The target is a DUF3168 domain-containing protein from Enterobacteriaceae.

Target sequence: MTEDDLYPLLASLAGGKVYPYVAPLGSDGQPSIAPPWVIFSIITNVAADVLCGQAESVVSVQVDVYSSAITEARTIRDMALDAVQMLKPESIVKTPGYETDLRYHRATLEFQLTV

Starting binder sequence: SLSPKQQEKLERKLANLDRALRRFRRRKARGEVGDDPLDAWYDYLAQMSDRQLRRQMRKFIRRFGN

Predicted complex (target, then binder):
Amino acid sequence: MTEDDLYPLLASLAGGKVYPYVAPLGSDGQPSIAPPWVIFSIITNVAADVLCGQAESVVSVQVDVYSSAITEARTIRDMALDAVQMLKPESIVKTPGYETDLRYHRATLEFQLTV
Amino acid sequence: SLSPKQQEKLERKLANLDRALRRFRRRKARGEVGDDPLDAWYDYLAQMSDRQLRRQMRKFIRRFGN
């Protein structure tokens, strides 16, 4: 499981503004793109990996959706969950967030894959 | 300015991004880069030094989440 396996499933979300790990930022630290956008990350759980010794069997994925409207952020997050169902996600967690300085809502999806 | 959990997440994300960029560089060397938005984004990130990339990732984690 790599970013290249995950990206095609998410690529149509947010009008195609889908990026691994980092979204475009301008020199002023502000986003250089308009919301909505999607960030996805493959996260190795270091503490659990050290205890288990079978890190390649479980992979954590985080998908963050940013939008100026909370309903849009939640809708795109739910579309992301639907888009990854073929991967048989487990331990699904949905977390809300809000970036006060930028007035963006964040809808986060986390799940695990057995690979 | 990052919390301990944010710092740990930063290191994990950087390691995975570095592996993705290494795969991209190998494809580019073989002439296998397409014109899709992901390859364009990887090409942009691949031009950064490790220090620049770490700075961008830290800035993003601090500004936009955990």

All structures and effects on binding here are computed, not measured, and reflect how a structure prediction model judges the interface.

Round 1 makes the binder substitution R63K, which ranks level with the starting design, our baseline. In the binder's C-terminal loop, arginine rests against target L102, whereas lysine only grazes target G29, Q30 and L102. Binder R27 gains a salt bridge to target D4, but there is no net benefit, and R63 stays.

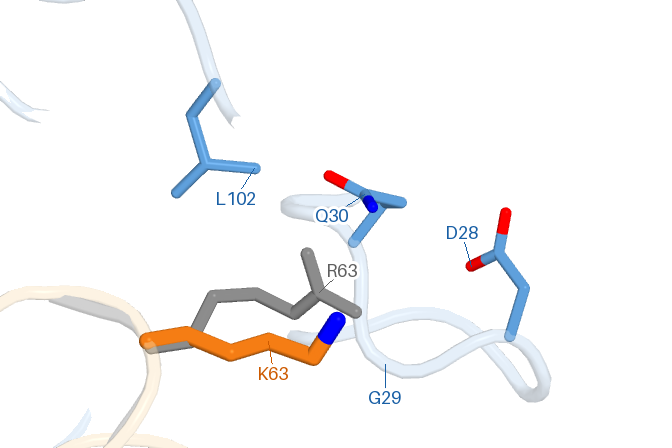
R63K near target G29, Q30 and L102, with the old side chain gray, the new one orange and target residues blue. These views use one predicted model apiece and draw its polar contacts as dashes; some don't hold up in repeat predictions, and the text doesn't count them.

Round 2 combines K13Q, L17A and L38V, and predicted binding is weaker. In the baseline, K13 and L17 of helix 1 lie against target Y21, while L38 of helix 2 meets target Y7 and P20. The variant cannot be placed reliably. Shorter side chains may cover these rings less well, though no single substitution can be blamed.

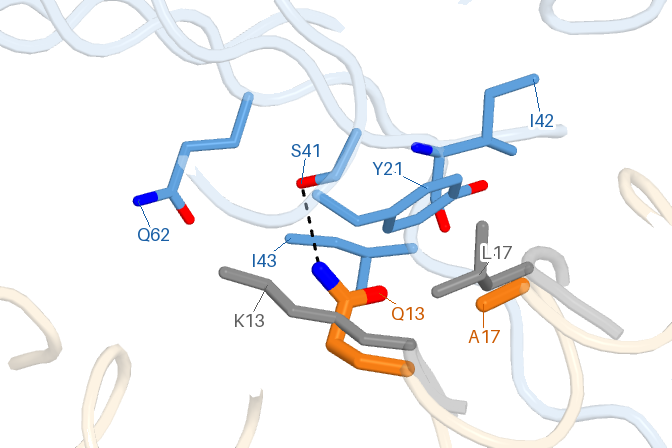
K13Q and L17A around target Y21, S41 and I43.

Round 3 tries R12K and ties with the baseline. This helix 1 arginine lies across target I43 and V46; lysine keeps only I43. Reaching V46 from here appears dispensable.

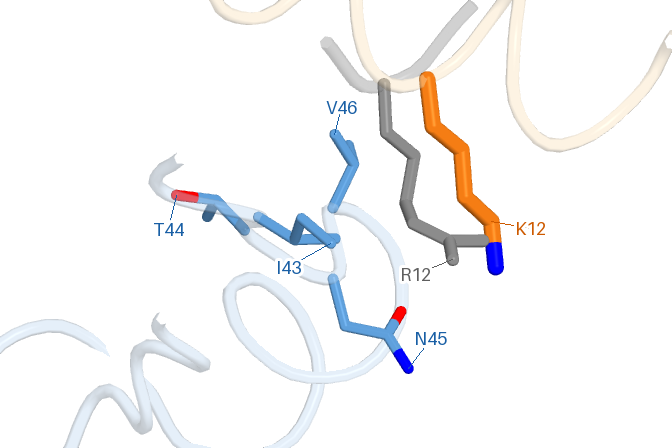
R12K beside target I43 and V46.

Round 4, R23N, leaves the ranking essentially unchanged. The helix 1 arginine touches target T2 and forms salt bridges with target E3 and D4, all of which asparagine gives up. New salt bridges, from binder R19 to target E3 and binder R63 to target D101, may compensate.

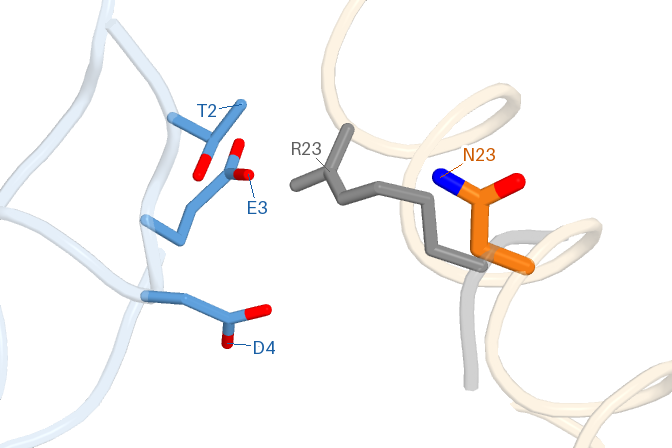
R23N facing target T2, E3 and D4.

Round 5 brings N16F, P37E and F60L together, for a large predicted loss. Binder N16 in helix 1 normally touches target Y21 and hydrogen-bonds to the target I42 backbone, a bond that a phenylalanine side chain cannot make. Binder F60 in helix 3 nestles among target V22, A23, L25, I39 and Y66, while P37 in helix 2 only brushes target Y7. Positions 16 and 60 are the likelier causes, but the variant yields no trustworthy structure to check.

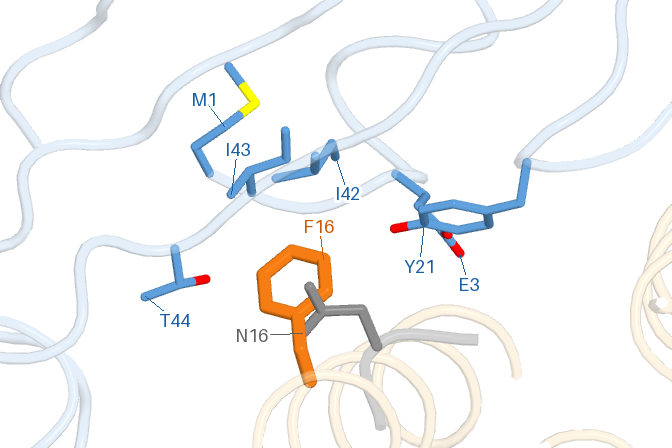
N16F among target Y21, I42 and I43.

With R12A in round 6, predicted binding holds steady. Alanine scarcely reaches target I43 and loses V46, while binder N66 picks up target R106. Arginine's length and charge both seem expendable at position 12.

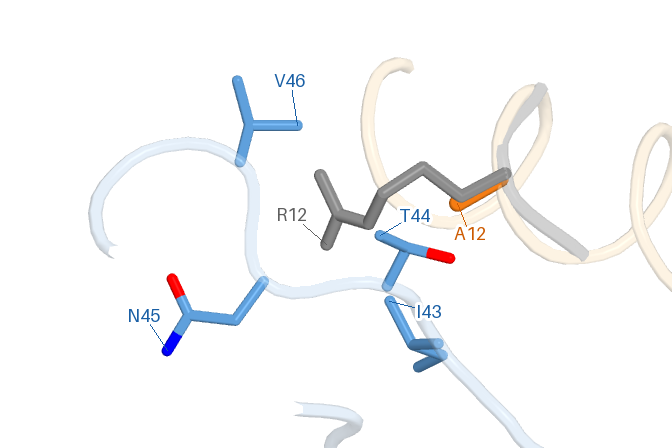
R12A next to target I43 and V46.

Round 7 joins E8R, R12A and K59L, and ranks alongside the baseline. Position 8 in helix 1 has no stable target partner as either residue, and A12 merely skims target I43 and T44. In helix 3, K59L removes only a glancing touch on target G29. These positions seem to contribute little, and the starting design remains the baseline.

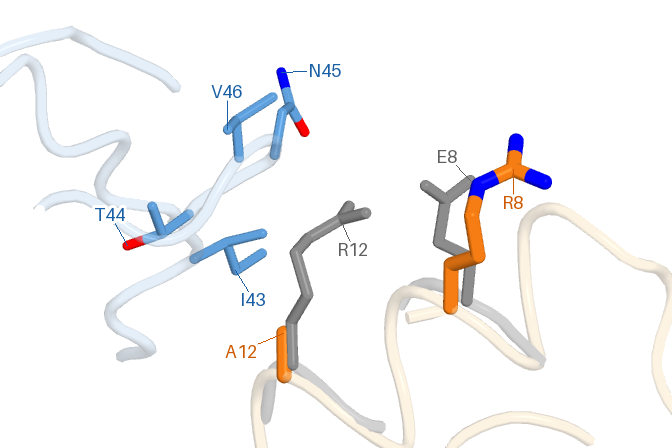
R12A and E8R, shown with target I43, T44 and V46.

Round 8 tests W41Y, which outperforms the baseline in silico and is carried forward. In helix 2, tyrosine preserves tryptophan's packing against target Y19, P20 and P24 and its hydrogen bond to the target V22 backbone, but sheds the packing on V22 and A23. Elsewhere, binder R27 pairs with target D4, the binder G65 backbone bonds to target R106, and binder F64 leaves target L102. The smaller ring may let the binder settle more comfortably, although the local contacts alone do not explain the gain.

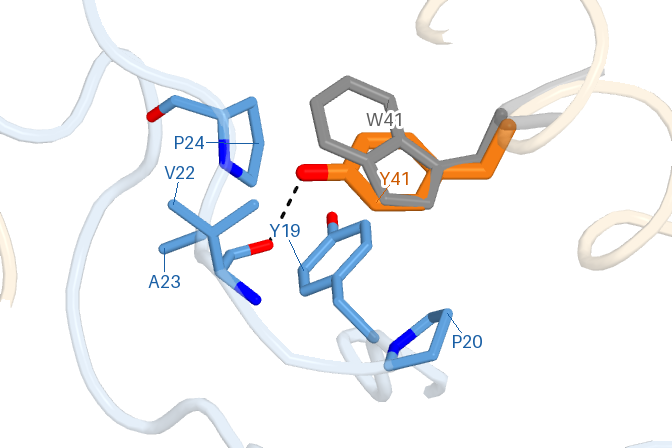
W41Y against target Y19, P20, V22 and P24.

Round 9 introduces L17A, L38V and F64H, and ranks far lower. Binder A17 still touches target Y21, but V38 keeps target Y7 while losing P20. In the terminal loop, F64 had lain against target P31, Y66 and Y104; histidine meets only target R106, and the backbone bonds from binder positions 64 and 65 to that arginine disappear. Thinner hydrophobic packing in several places is a plausible cause.

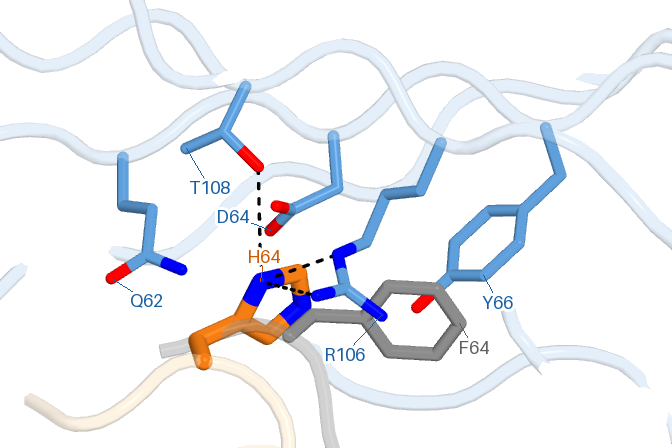
F64H near target Y66 and R106, with the old binder laid onto the new pose.

Round 10 makes F64D alone, with no clear predicted gain or loss. Aspartate gives up the ring's contacts and sits near the like charge of target D64. The binder shifts, however, bringing its K9 and K13 onto target I43, and K13 onto target S41, which may offset the cost. A well-packed residue is not necessarily an essential one.

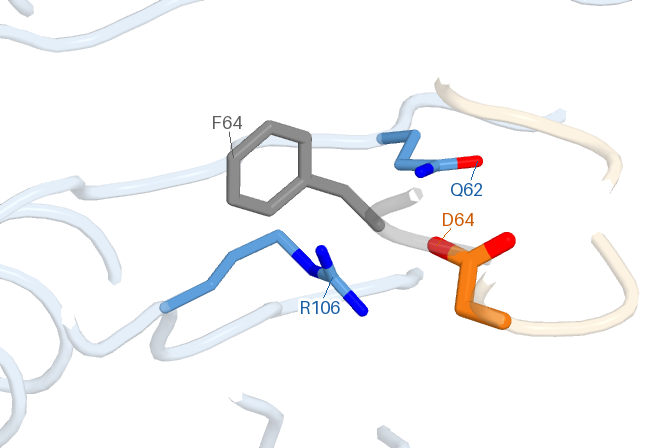
F64D near target Q62 and R106, with the old binder superposed on the new pose.

In round 11, L17I, R63Q and F64I give a design that is inferior by the score. Binder I17 retains target Y21, position 63 stays peripheral, and I64 trades the ring's packing for a faint touch on target R106. Binder M57 also loses target Y21, and new packing by binder L38 and F60 apparently fails to compensate. Given round 10, losing F64 is not a sufficient explanation.

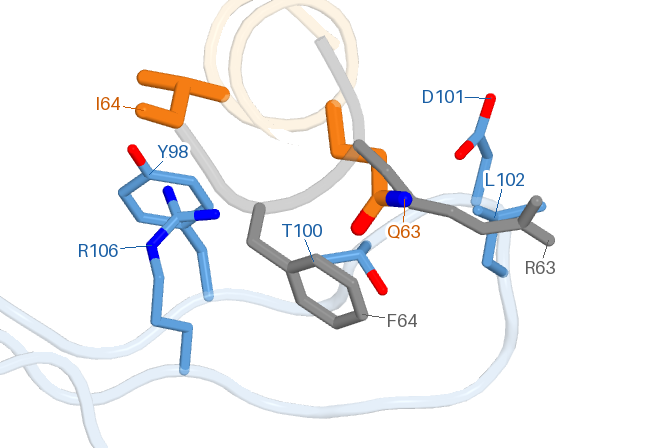
F64I and R63Q near target T100, D101 and R106, with the old binder overlaid on the new pose.

Round 12 tries Q56M, and the ranking barely moves. In helix 3, glutamine touches target L25, while methionine spreads across target V22, P24 and L25. That nonpolar patch suits methionine, but the links from binder R27 to target D4 and binder G65 to target R106 lapse, perhaps cancelling the benefit.

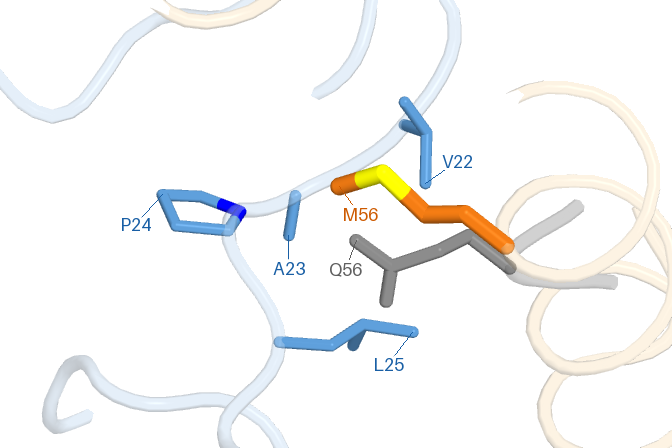
Q56M over target V22, P24 and L25.

Round 13 combines Y41I, R63Y and F64Q, and comes out even. Binder I41 lies against target Y7, Y19 and P20 but lacks tyrosine's hydrogen bond. The binder shifts, with its Y63 meeting target E99 and T100 and its Q64 hydrogen-bonding to target Q62. One set of contacts seems to replace another, and the W41Y design remains the baseline.

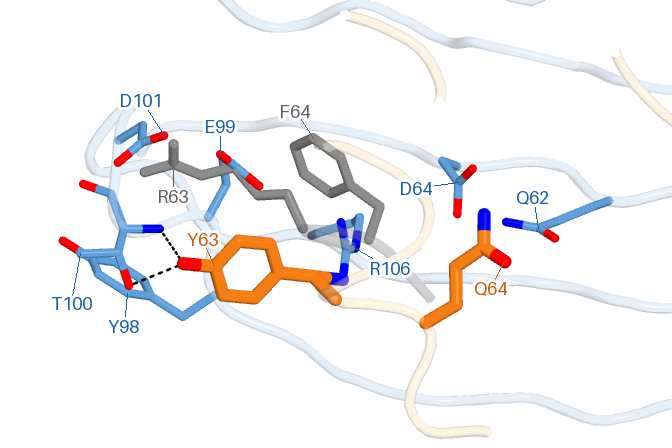
F64Q and R63Y near target Q62, E99, T100 and R106, with the old binder laid onto the new pose.

Round 14 makes R12I, D35N and Q56M, a large predicted gain that becomes the baseline. Binder I12 sits against target I43, which arginine only grazed in the previous baseline, and M56 covers target V22 as well as L25. Loop position 35 has no lasting target contact before or after. Better hydrophobic matching is a reasonable inference, but Q56M alone was neutral, so the gain needs at least one of its companions.

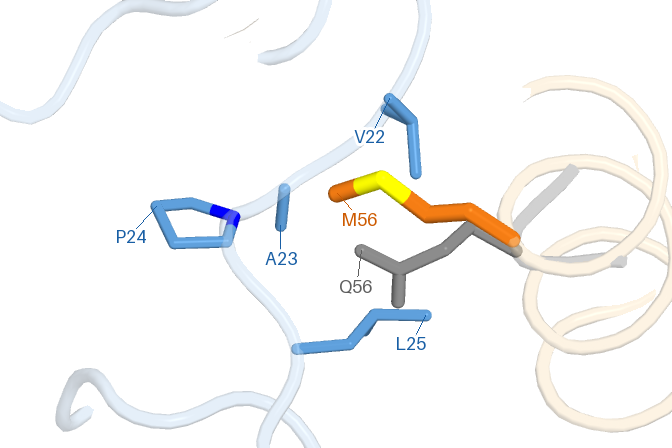
Q56M alongside target V22 and L25.

Round 15 applies L17I, A20N and F64L, and underperforms by a wide margin in silico. Binder I17 keeps target Y21, and L64 still reaches target P31 and Y66. In helix 1, N20 hydrogen-bonds to target E3, which alanine hardly touched, while binder R23 loses target T2 and E3 and binder R27 loses target D4. This rearrangement may hurt, yet R23N was tolerated earlier, so the contacts leave the size of the drop unexplained.

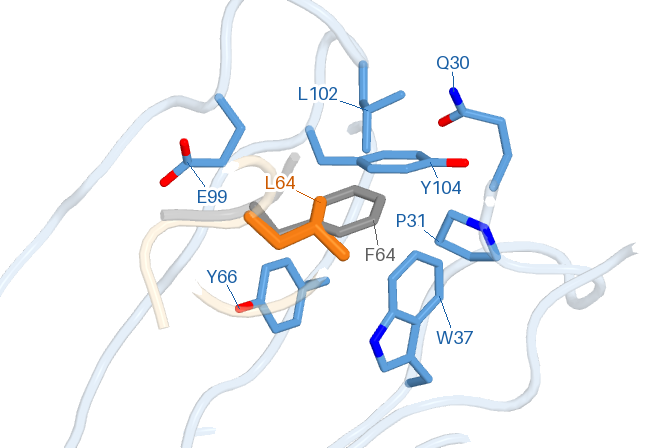
F64L among target P31, W37, Y66 and L102.

Round 16 tests I12E, R19H and R63K, and predicted binding is about the same. Binder E12 loosens the contact with target I43, and H19 in helix 1 loses a light touch on target V46. Binder K63 exchanges arginine's bond to the target G29 backbone for a hydrogen bond to target Q30 and a salt bridge to D101, though it nears the positive target R103. The tie cautions against crediting I12 alone for round 14.

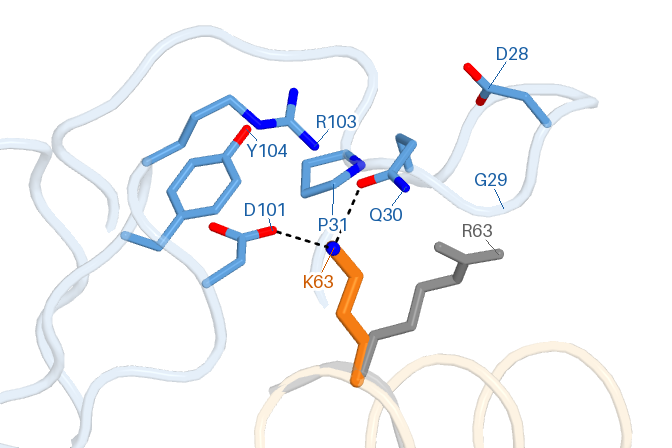
R63K near target G29, Q30, D101 and R103.

Round 17 changes the terminal loop with R62P, F64D and N66Q; it ranks higher and becomes the baseline. Proline rests against target R106, where R62 had no steady partner. Binder D64 abandons target P31, W37, Y66 and Y104, and Q66 lets go of target Q62 and R106. Meanwhile binder K13 gains target S41, and binder L45 and M57 gain target V22. Proline may restrain the loop and help the helices seat, but its contribution is not isolated.

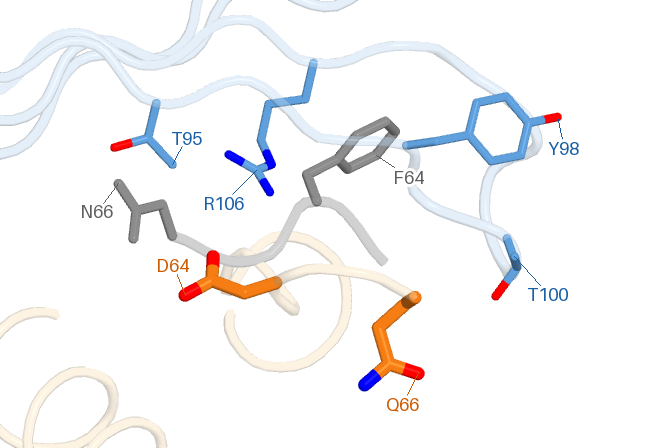
F64D and N66Q near target Y98, T100 and R106, with the old binder superposed on the new pose.

Round 18 combines Y41F, Y42R and M57V, and is neither superior nor inferior by the score. Binder F41 loses the hydroxyl's bond to target V22 but adds packing on V22 and A23. In helix 2, R42 turns a hydrogen bond with target D4 into a salt bridge, while V57 in helix 3 keeps target V22 and loses Y21. These trades appear to balance, and none is kept.

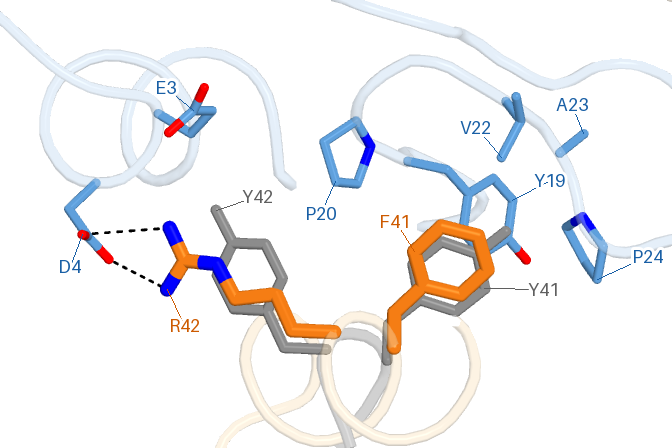
Y41F and Y42R with target D4, Y19, P20 and V22.

The best design is that of round 17, which carries R12I, D35N, W41Y, Q56M, R62P, F64D and N66Q. It ranks far above the start, with a confidently predicted interface.

Final binder sequence: SLSPKQQEKLEIKLANLDRALRRFRRRKARGEVGNDPLDAYYDYLAQMSDRQLRRMMRKFIPRDGQ

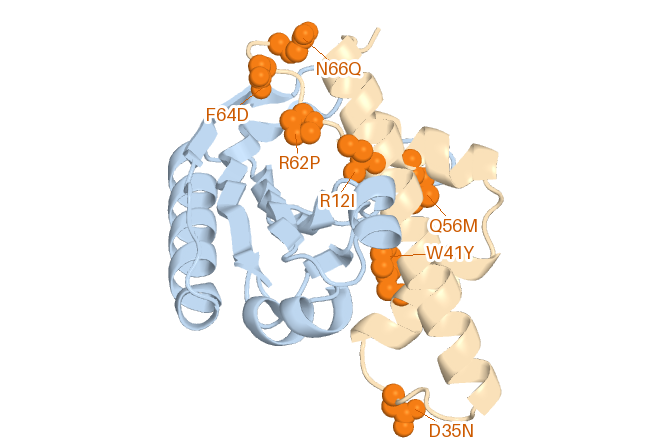
The final complex, with the target pale blue, the binder pale orange and side chains that differ from the start as orange spheres.

The predictions favor a binder that covers the target's largely nonpolar stretch from Y19 to L25. Binder K13, N16, L17 and M57 surround target Y21, with the N16 amide also bonding to the target I42 backbone. Binder L38 covers target Y7 and P20, and the F60 ring fills the patch around target L25, I39 and Y66. At binder position 41, tyrosine is preferred to tryptophan, although phenylalanine and isoleucine are tolerated in combinations. Nonpolar side chains at 12 and 56 and proline at 62 are favored as parts of the sets that introduced them.

At the edge, positive or hydrogen-bonding side chains at binder 23 and 42 complement target E3 and D4, though no single salt bridge appears essential, and binder 63 and 64 can accept polar residues. The predictions disfavor combinations that shrink L17 and L38 together, replace N16 and F60 together, or pair L17I with an aliphatic residue at 64. Every variant that alters L17 ranks lower, so keeping that leucine is prudent, even though it is never tested alone.